Biochemist: Let's work through a 65-residue minibinder against the CRISPR system Cms protein Csm2 from Cyanophyceae, possibly just one domain of it. Csm2 is a small subunit of a type III CRISPR complex.
The target sequence is: MLGNIRSLKTPKSLRGYSIRNLVTHTKALGYYLAEQNVKTNQVRKFLDAINRVKAELRQEDSISLDKLEVELQVLKPKLAYAVGRSDKRERPALDSFSQVISAAIDSITRVDLIKTEEDKERFREDFYHLVYLIESVIAYHKAAGGRNQ
The starting binder is: GEEERKEKERYKKEIKRLAKELENRTEDPFLKFIAALKGAMAKKAEFGTIEELEDIVEFLKELLQ

Structure prediction before any mutation:
């Protein structure tokens, strides 16, 4: 009986993170951002960036994973830049959000080889979990009273 | 009340400590993500029940083994 708790399987990848847990945990992050006076426009930029990548994925007949990897990786310095430009008051919270997204990006854009159609599908699943994560944080930020300006 | 709030704060402090330790020790990008997310969750002023916080502490401890 004690082994059940200690032997609980840890997700090994973003796609293995249950959606129920992802939503619950990102709710906490969204509320934290609102508590710390992070504005909607500060976080919406990340959603807009991810939505551009999502739209490109949908429009291509064949997926160029190299292109998607590059587009995701360039989001990281954009996140860091946004944090550096923020006011000192909300910067620690925005930095926490930036670090979560940056680490999630790294977890799905590893230099590991993607060789099979199953590997490509795993990457697609990881990417959609990343989208769910960002959408959920922003939705809960707004629900918690996050201001537009 | 007050005793519950103090106990939650102790767990949140432990979560932040363990998350930082995990982030520093691991080279796995996914574990860095877990550490970043759990650490950020613990910064919320009103977060979780005692049971949920205990679960997070045990989860992070398991990952550090």
């Amino acid at each position: 009986m004690l082994g059940n708790i200690r032997s609980l399987k840890t997700p090994k990848s973003l796609r293995g993170y249950s959606i129920r847990n992802l939503v619950t945990h990102t709710k906490a992050l969204g509320y934290y951002l609102a508590e710390q006076n992070v504005k909607t426009n500060q976080v919406r930029k990340f959603l807009d960036a991810i939505n551009r990548v999502k739209a490109e994925l949908r429009q291509e007949d064949s997926i160029s994973l190299d292109k998607l990897e590059v587009e995701l990786q360039v989001l990281k310095p954009k996140l860091a830049y946004a944090v550096g430009r923020s006011d000192k008051r909300e910067r620690p919270a925005l930095d926490s959000f930036s670090q979560v997204i940056s680490a999630a990006i790294d977890s799905i854009t590893r230099v590991d080889l993607i060789k099979t159609e199953e590997d490509k599908e795993r990457f697609r699943e990881d990417f959609y979990h990343l989208v769910y994560l960002i959408e959920s944080v922003i939705a809960y930020h707004k629900a918690a009273g996050g201001r537009n300006q | 009340g007050e005793e519950e709030r103090k106990e939650k704060e102790r767990y949140k402090k432990e979560i932040k400590r363990l998350a930082k330790e995990l982030e520093n020790r691991t080279e796995d990008p996914f574990l860095k993500f877990i550490a970043a997310l759990k650490g950020a969750m613990a910064k919320k002023a009103e977060f979780g029940t005692i049971e949920e916080l205990e679960d997070i502490v045990e989860f992070l401890k398991e990952l550090l083994q």
How does that design sit, and how far can we trust the picture?

Structural biologist: Every structure and every change in binding here comes from a computational model judging predicted interfaces, not from a measurement. In the model, the binder's second helix does most of the work. Its Pro29 and Phe30 sit near target Asp106, Ser107 and the loop around Pro11 to Ser13. Phe33 lies among Leu14, Tyr17, Val100, Ala103, Ala104 and Leu133 of the target. Further along, Met41 meets target His25 and Ala28, and in the loop that follows, Lys44 and Phe47 cover target Ala28. On the third helix, Phe59 and Leu63 touch target Thr10. Each candidate changes the running best, and only a predicted improvement is carried forward.

Biochemist: Take Ala36→Gly on helix 2 with Leu63→Ala on helix 3. Does this pair reduce the binder's affinity for the target?

Structural biologist: Yes, the predicted loss is large, and the running best stays. Ala36 had rested against target Val100 and Leu63 against target Thr10; with both trimmed, the model finds no reliable placement for the binder. Lost greasy surface may be the reason, and glycine also loosens helices, but the pair can't be separated.

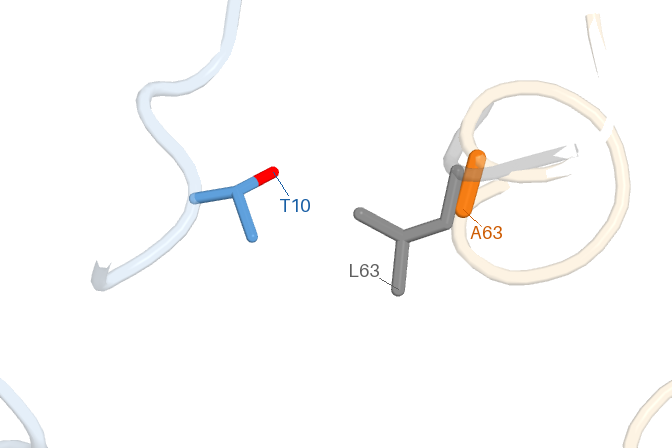
Close-up of Leu63→Ala laid onto the earlier design's pose, with the old side chain gray, the new one orange and target Thr10 blue. The close-ups each come from a single predicted structure, whose polar contacts are dashed; a bond that most other predictions lack is treated as absent in the text.

Biochemist: Next, Pro29→Gln and Phe30→Tyr, neighbors at the start of helix 2. Does this undermine what the running best already does well against the target?

Structural biologist: Yes, badly, according to the model, so it is set aside. Pro29 had covered target Asp106, Ser107 and Arg110, while Phe30 lay against Pro11, Lys12, Ser13, Leu14 and Ser107. None of that survives in a dependable predicted pose. Both changes add polarity to a largely nonpolar patch of the binder, which may be the trouble, though either one could be responsible.

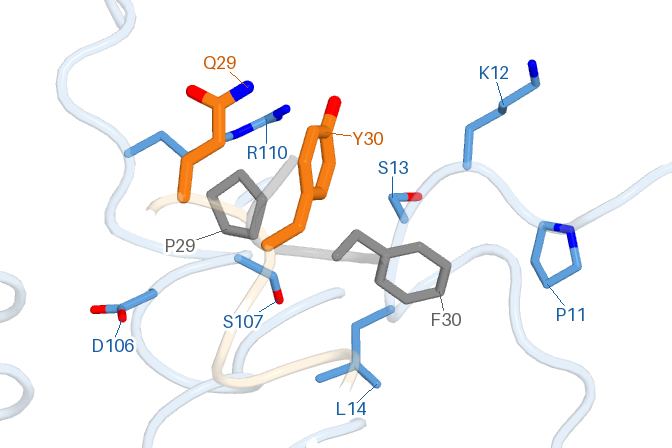
Close-up of Pro29→Gln and Phe30→Tyr laid onto the earlier design's pose, near target Pro11, Lys12, Ser13, Leu14, Asp106, Ser107 and Arg110.

Biochemist: I'd be much obliged if you could tell me whether Ala36→Ile, together with Glu58→Asn on helix 3, improves the binder's affinity for the target.

Structural biologist: Yes, predicted affinity improves, and this candidate becomes the running best. Ala36 touched only target Val100; Ile36 reaches Gln99 as well. Residue 58 has no steady target contact before or after. The larger greasy side chain probably fills space that alanine left open, but since the two mutations came together, Ile36 can't claim all the credit.

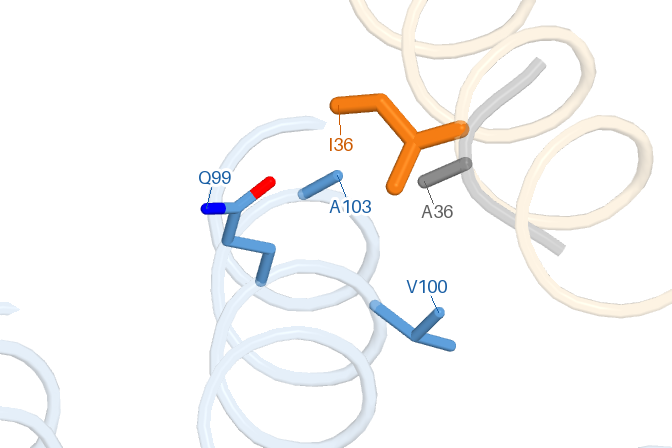
Close-up of Ala36→Ile beside target Gln99, Val100 and Ala103.

Biochemist: Back to position 29, this time alone: Pro29→Gly. Is this variant going to bind the target worse?

Structural biologist: Yes, much worse, by the model's estimate, and it is not kept. Proline's contacts with target Asp106, Ser107 and Arg110 disappear along with any trustworthy pose. Glycine has no side chain to cover those residues and is more flexible, so either lost surface or lost rigidity could explain the drop. Here, at least, the change at 29 stands alone.

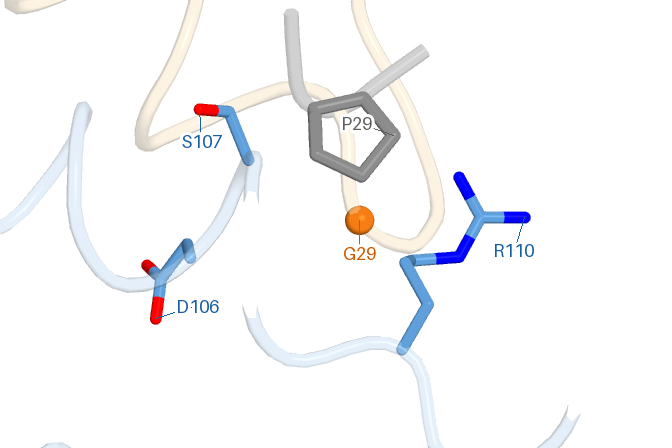
Close-up of Pro29→Gly laid onto the earlier design's pose, near target Asp106, Ser107 and Arg110.

Biochemist: Now two on helix 3: Asn58→Ala and Glu62→Val. After these mutations, how well does the binder bind?

Structural biologist: Probably less well than before, the model suggests, so the running best holds. Residue 58 still makes no steady contact, and Val62 gains only a marginal touch on target Thr10. Lys38 picks up a hydrogen bond to target Tyr17, and Phe59 reaches target Pro11. Those gains would suggest improvement, so the contacts don't explain the decline.

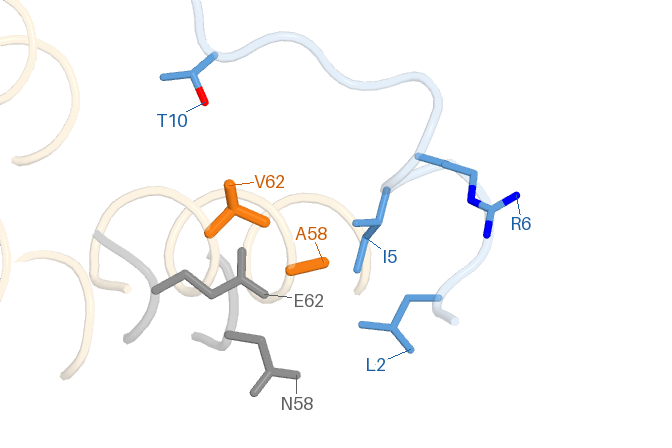
Close-up of Asn58→Ala and Glu62→Val, with target Leu2, Ile5, Arg6 and Thr10 drawn.

Biochemist: Consider Asp28→Asn, in the loop before helix 2, with Met41→Val near that helix's far end. Is the double variant better, worse, or the same as the running best for binding the target?

Structural biologist: About the same, as predicted, so it isn't carried forward. Met41 touches target His25; Val41 keeps that and adds Ala28. Residue 28 has no steady partner in either version, and Lys38 gains contact with His25 and a hydrogen bond to Tyr17. Valine is shorter but still greasy, which may be why this spot tolerates it here.

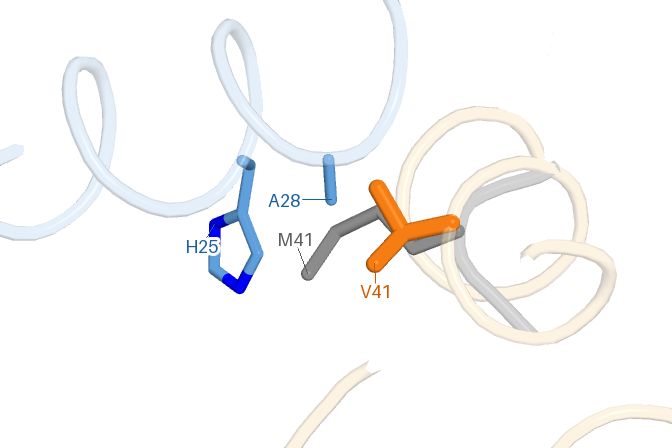
Close-up of Met41→Val beside target His25 and Ala28.

Biochemist: Phe33→Leu changes the middle of helix 2. Does it reduce the binder's affinity for the target?

Structural biologist: No, the model expects it to raise it, and Leu33 joins the running best. Phe33 had touched target Leu14, Tyr17, Ala103, Ala104 and Leu133; Leu33 keeps only Tyr17 and Ala104. But the whole pose shifts. Lys32 now hydrogen-bonds to target Gln99 and lies against Ala103, while Ile36 reaches Ser96. A plausible reading is that the less bulky leucine lets the helix settle in a way that engages its neighbors.

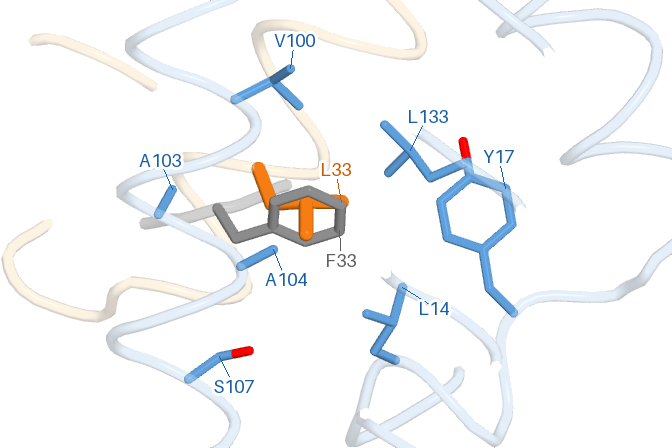
Close-up of Phe33→Leu near target Leu14, Tyr17, Val100, Ala103, Ala104, Ser107 and Leu133.

Biochemist: That makes Lys32 interesting. Does Lys32→Pro, with Ile56→Val on helix 3, undermine what the running best does well?

Structural biologist: Yes, severely, in the model's view, and the pair is dropped. Lys32's hydrogen bond to target Gln99 and its contact with Ala103 are gone, as is any credible pose. Ile56 had made only a glancing contact with target His25. Proline inside a helix tends to disrupt it, so that is the likelier cause, but Ile56→Val was never judged separately.

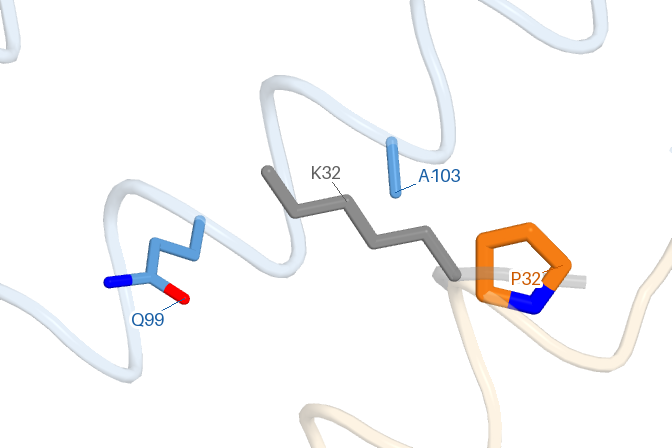
Close-up of Lys32→Pro laid onto the earlier design's pose, near target Gln99 and Ala103.

Biochemist: I'd also be obliged to know whether Phe47→Leu in the loop, with Glu62→Gln on helix 3, improves affinity for the target.

Structural biologist: Yes, a gain is predicted, and both mutations are carried forward. Phe47 covered target Lys27, Ala28 and Tyr31, whereas Leu47 keeps only Tyr31. Meanwhile nearby Lys44 extends onto target Ala28 and Tyr32. Residue 62 is marginal throughout, shifting from Ser7 to Leu8. Perhaps the smaller leucine makes room for Lys44, though the two changes aren't separated.

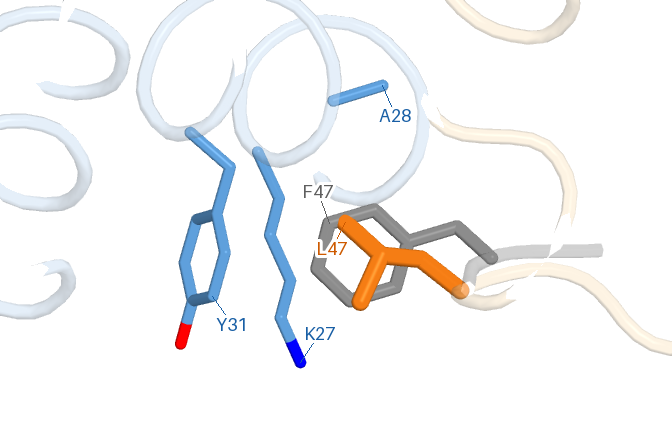
Close-up of Phe47→Leu beside target Lys27, Ala28 and Tyr31.

Biochemist: What about Ala40→Tyr, on helix 2 against target Ala28 and Leu29? Is this variant going to bind worse?

Structural biologist: Yes, far worse by prediction, so Ala40 stays. Oddly, Tyr40 keeps both of those neighbors and adds target Tyr32 and Ser96, including a hydrogen bond to Ser96. Yet the pose moves: Lys32 leaves Ala103, Leu33 leaves Tyr17 and Ile36 leaves Ser96. My inference is that tyrosine is too bulky for this close approach, and its new contacts don't make up for the displacement.

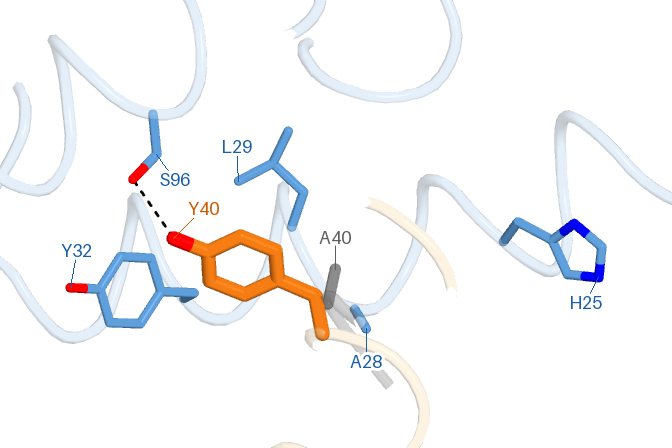
Close-up of Ala40→Tyr near target His25, Ala28, Leu29, Tyr32 and Ser96.

Biochemist: Then Lys44→Met in the loop, with Phe59→Tyr on helix 3. After these, how well does the binder bind?

Structural biologist: Probably much less well than before, on the model's evidence, so neither is kept. Lys44 touches target Ala28, Tyr31 and Tyr32 and forms a salt bridge with Glu35. Met44 still lies against all four residues, but it has no charge to pair with Glu35. That lost pairing is a reasonable explanation. Tyr59 stays on target Thr10, as Phe59 did.

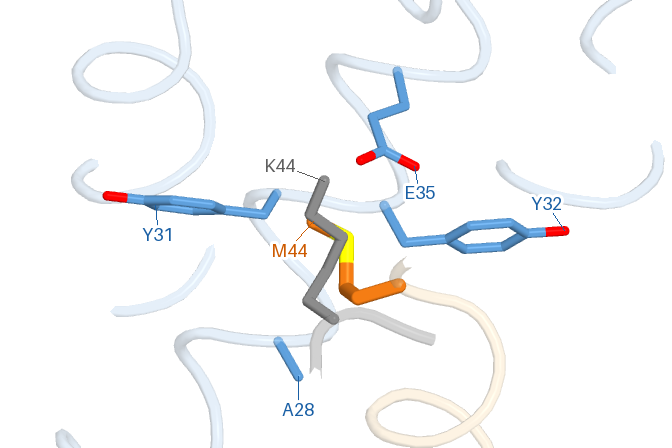
Close-up of Lys44→Met beside target Ala28, Tyr31, Tyr32 and Glu35.

Biochemist: Here is Phe59→Tyr again, now with Gly48→Met in the loop before helix 3. Better, worse, or the same as the running best?

Structural biologist: Worse, the model says, and the running best is unchanged. Neither Gly48 nor Met48 has a steady target contact, and Tyr59 keeps Thr10. Elsewhere, Lys32 loses Ala103, Leu33 loses Tyr17 and Ile36 loses Ser96, although Lys38 gains a hydrogen bond to His25. Glycine often suits tight loops, so Met48 may disturb the binder's own shape, but this pairing can't settle that.

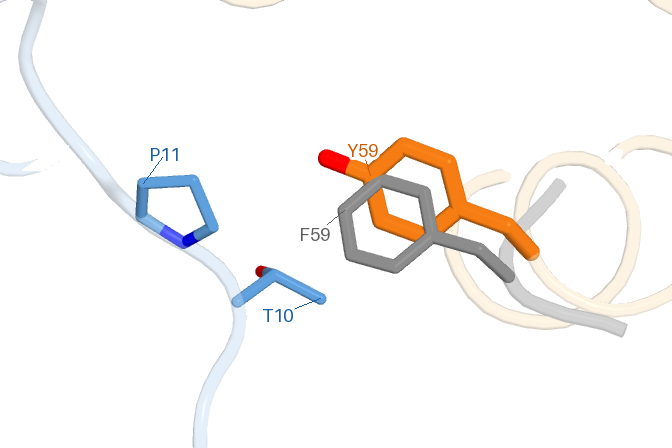
Close-up of Phe59→Tyr near target Thr10 and Pro11.

Biochemist: Phe30→Tyr also returns, with Glu52→Leu on helix 3. Does the combination reduce affinity for the target?

Structural biologist: Yes, sharply, if the model is right, and it is rejected. Phe30 now lies on target Pro11, Lys12, Ser13, Leu14 and Tyr17; Glu52 only grazes Thr24. With both changed, no convincing pose remains. Tyrosine's added hydroxyl may fit poorly among those contacts, but Tyr30 has again arrived with a partner, so the blame remains uncertain.

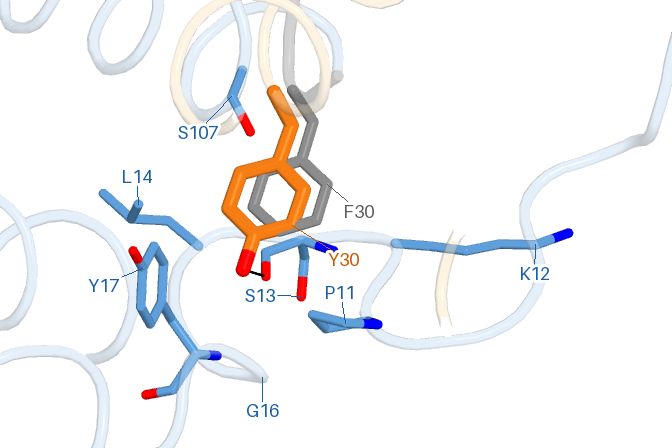
Close-up of Phe30→Tyr near target Pro11, Lys12, Ser13, Leu14, Gly16, Tyr17 and Ser107.

Biochemist: Let's isolate the loop change. Does Gly48→Met alone undermine the running best?

Structural biologist: Yes, and the predicted damage is large, so Gly48 remains. Met48 still finds no steady partner on the target. The same helix 2 contacts slip away: Lys32 with Ala103, Leu33 with Tyr17, Ile36 with Ser96. The harm is therefore probably indirect, through the loop's shape, though the contacts can't prove it.

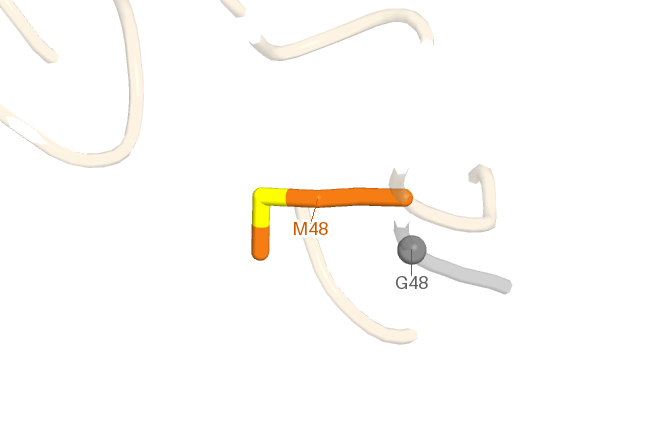
Close-up of Gly48→Met, with no target residue near enough to be drawn.

Biochemist: And Phe59→Tyr by itself: does that improve the binder's affinity for the target?

Structural biologist: No, predicted affinity is steady, so Phe59 is retained. Both aromatic side chains rest on target Thr10. Ile34 gains Tyr17 while Phe30 loses it, a small exchange. The extra hydroxyl seems to be tolerated here, neither helping nor hurting noticeably.

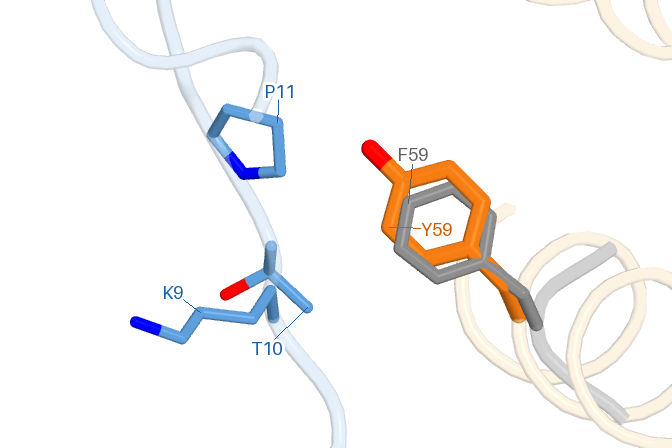
Close-up of Phe59→Tyr near target Lys9, Thr10 and Pro11.

Biochemist: Finally, Met41→Val with Phe59→Tyr. Is this one going to bind the target worse?

Structural biologist: Yes, much worse, the model predicts, and it goes no further. Met41 had touched target Thr24 and His25; Val41 keeps only His25. Leu33 also loses Tyr17, and Ile36 loses Ser96. As Tyr59 alone is roughly neutral, suspicion falls on Val41, whose shorter side chain covers less. Yet valine was tolerated at 41 in an earlier background, so the effect seems to depend on its surroundings.

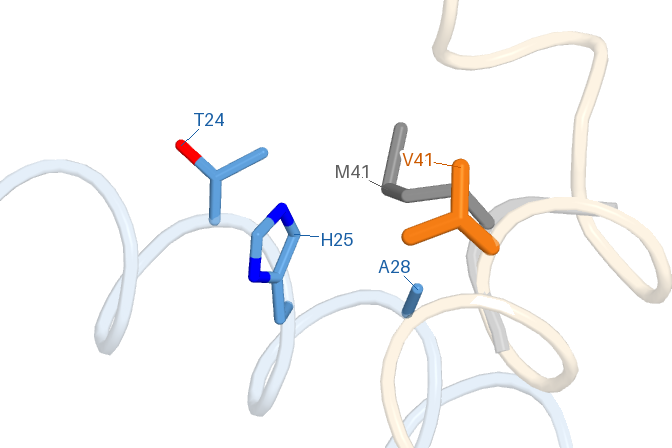
Close-up of Met41→Val near target Thr24, His25 and Ala28.

Biochemist: So which design finishes on top, and what does this target want from a binder?

Structural biologist: The overall best carries Phe33→Leu, Ala36→Ile, Phe47→Leu, Glu58→Asn and Glu62→Gln, and is predicted to bind far better than the start.
Its sequence is: GEEERKEKERYKKEIKRLAKELENRTEDPFLKLIAILKGAMAKKAELGTIEELEDIVNFLKQLLQ

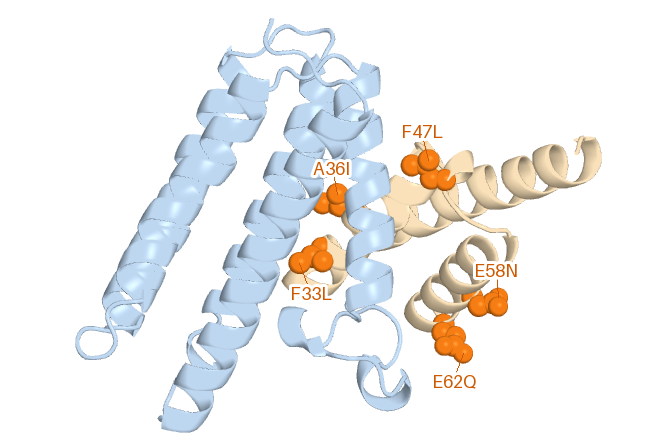
The whole final complex, target pale blue and binder pale orange, with the side chains that differ from the start as orange spheres.

Structural biologist: The predictions favor a helix 2 with a well-fitted, mostly greasy face. Keep Pro29 at its start, since glycine alone is costly there. Phe30 looks valuable against the target's Pro11 to Leu14 stretch, though tyrosine was only tried with partners. Leucine beats phenylalanine at 33, and isoleucine looks good at 36, with Asn58 sharing that credit. Position 40 wants something small, because tyrosine displaces the helix. Met41 is the safer choice, as valine's effect varies with context.

Charge matters at the edges. Lys44 suits target Glu35, and Lys32 can reach Gln99; avoid proline at 32, allowing for its untested partner. In the loop, Leu47 is favored alongside Gln62, while Gly48 should stay despite touching nothing on the target. On helix 3, position 59 accepts either phenylalanine or tyrosine against Thr10.

The broader lesson is that adding contacts isn't enough: Tyr40 gains some and still fares badly, while Leu33 gives some up and fares better. Whether any of these designs really binds remains unknown.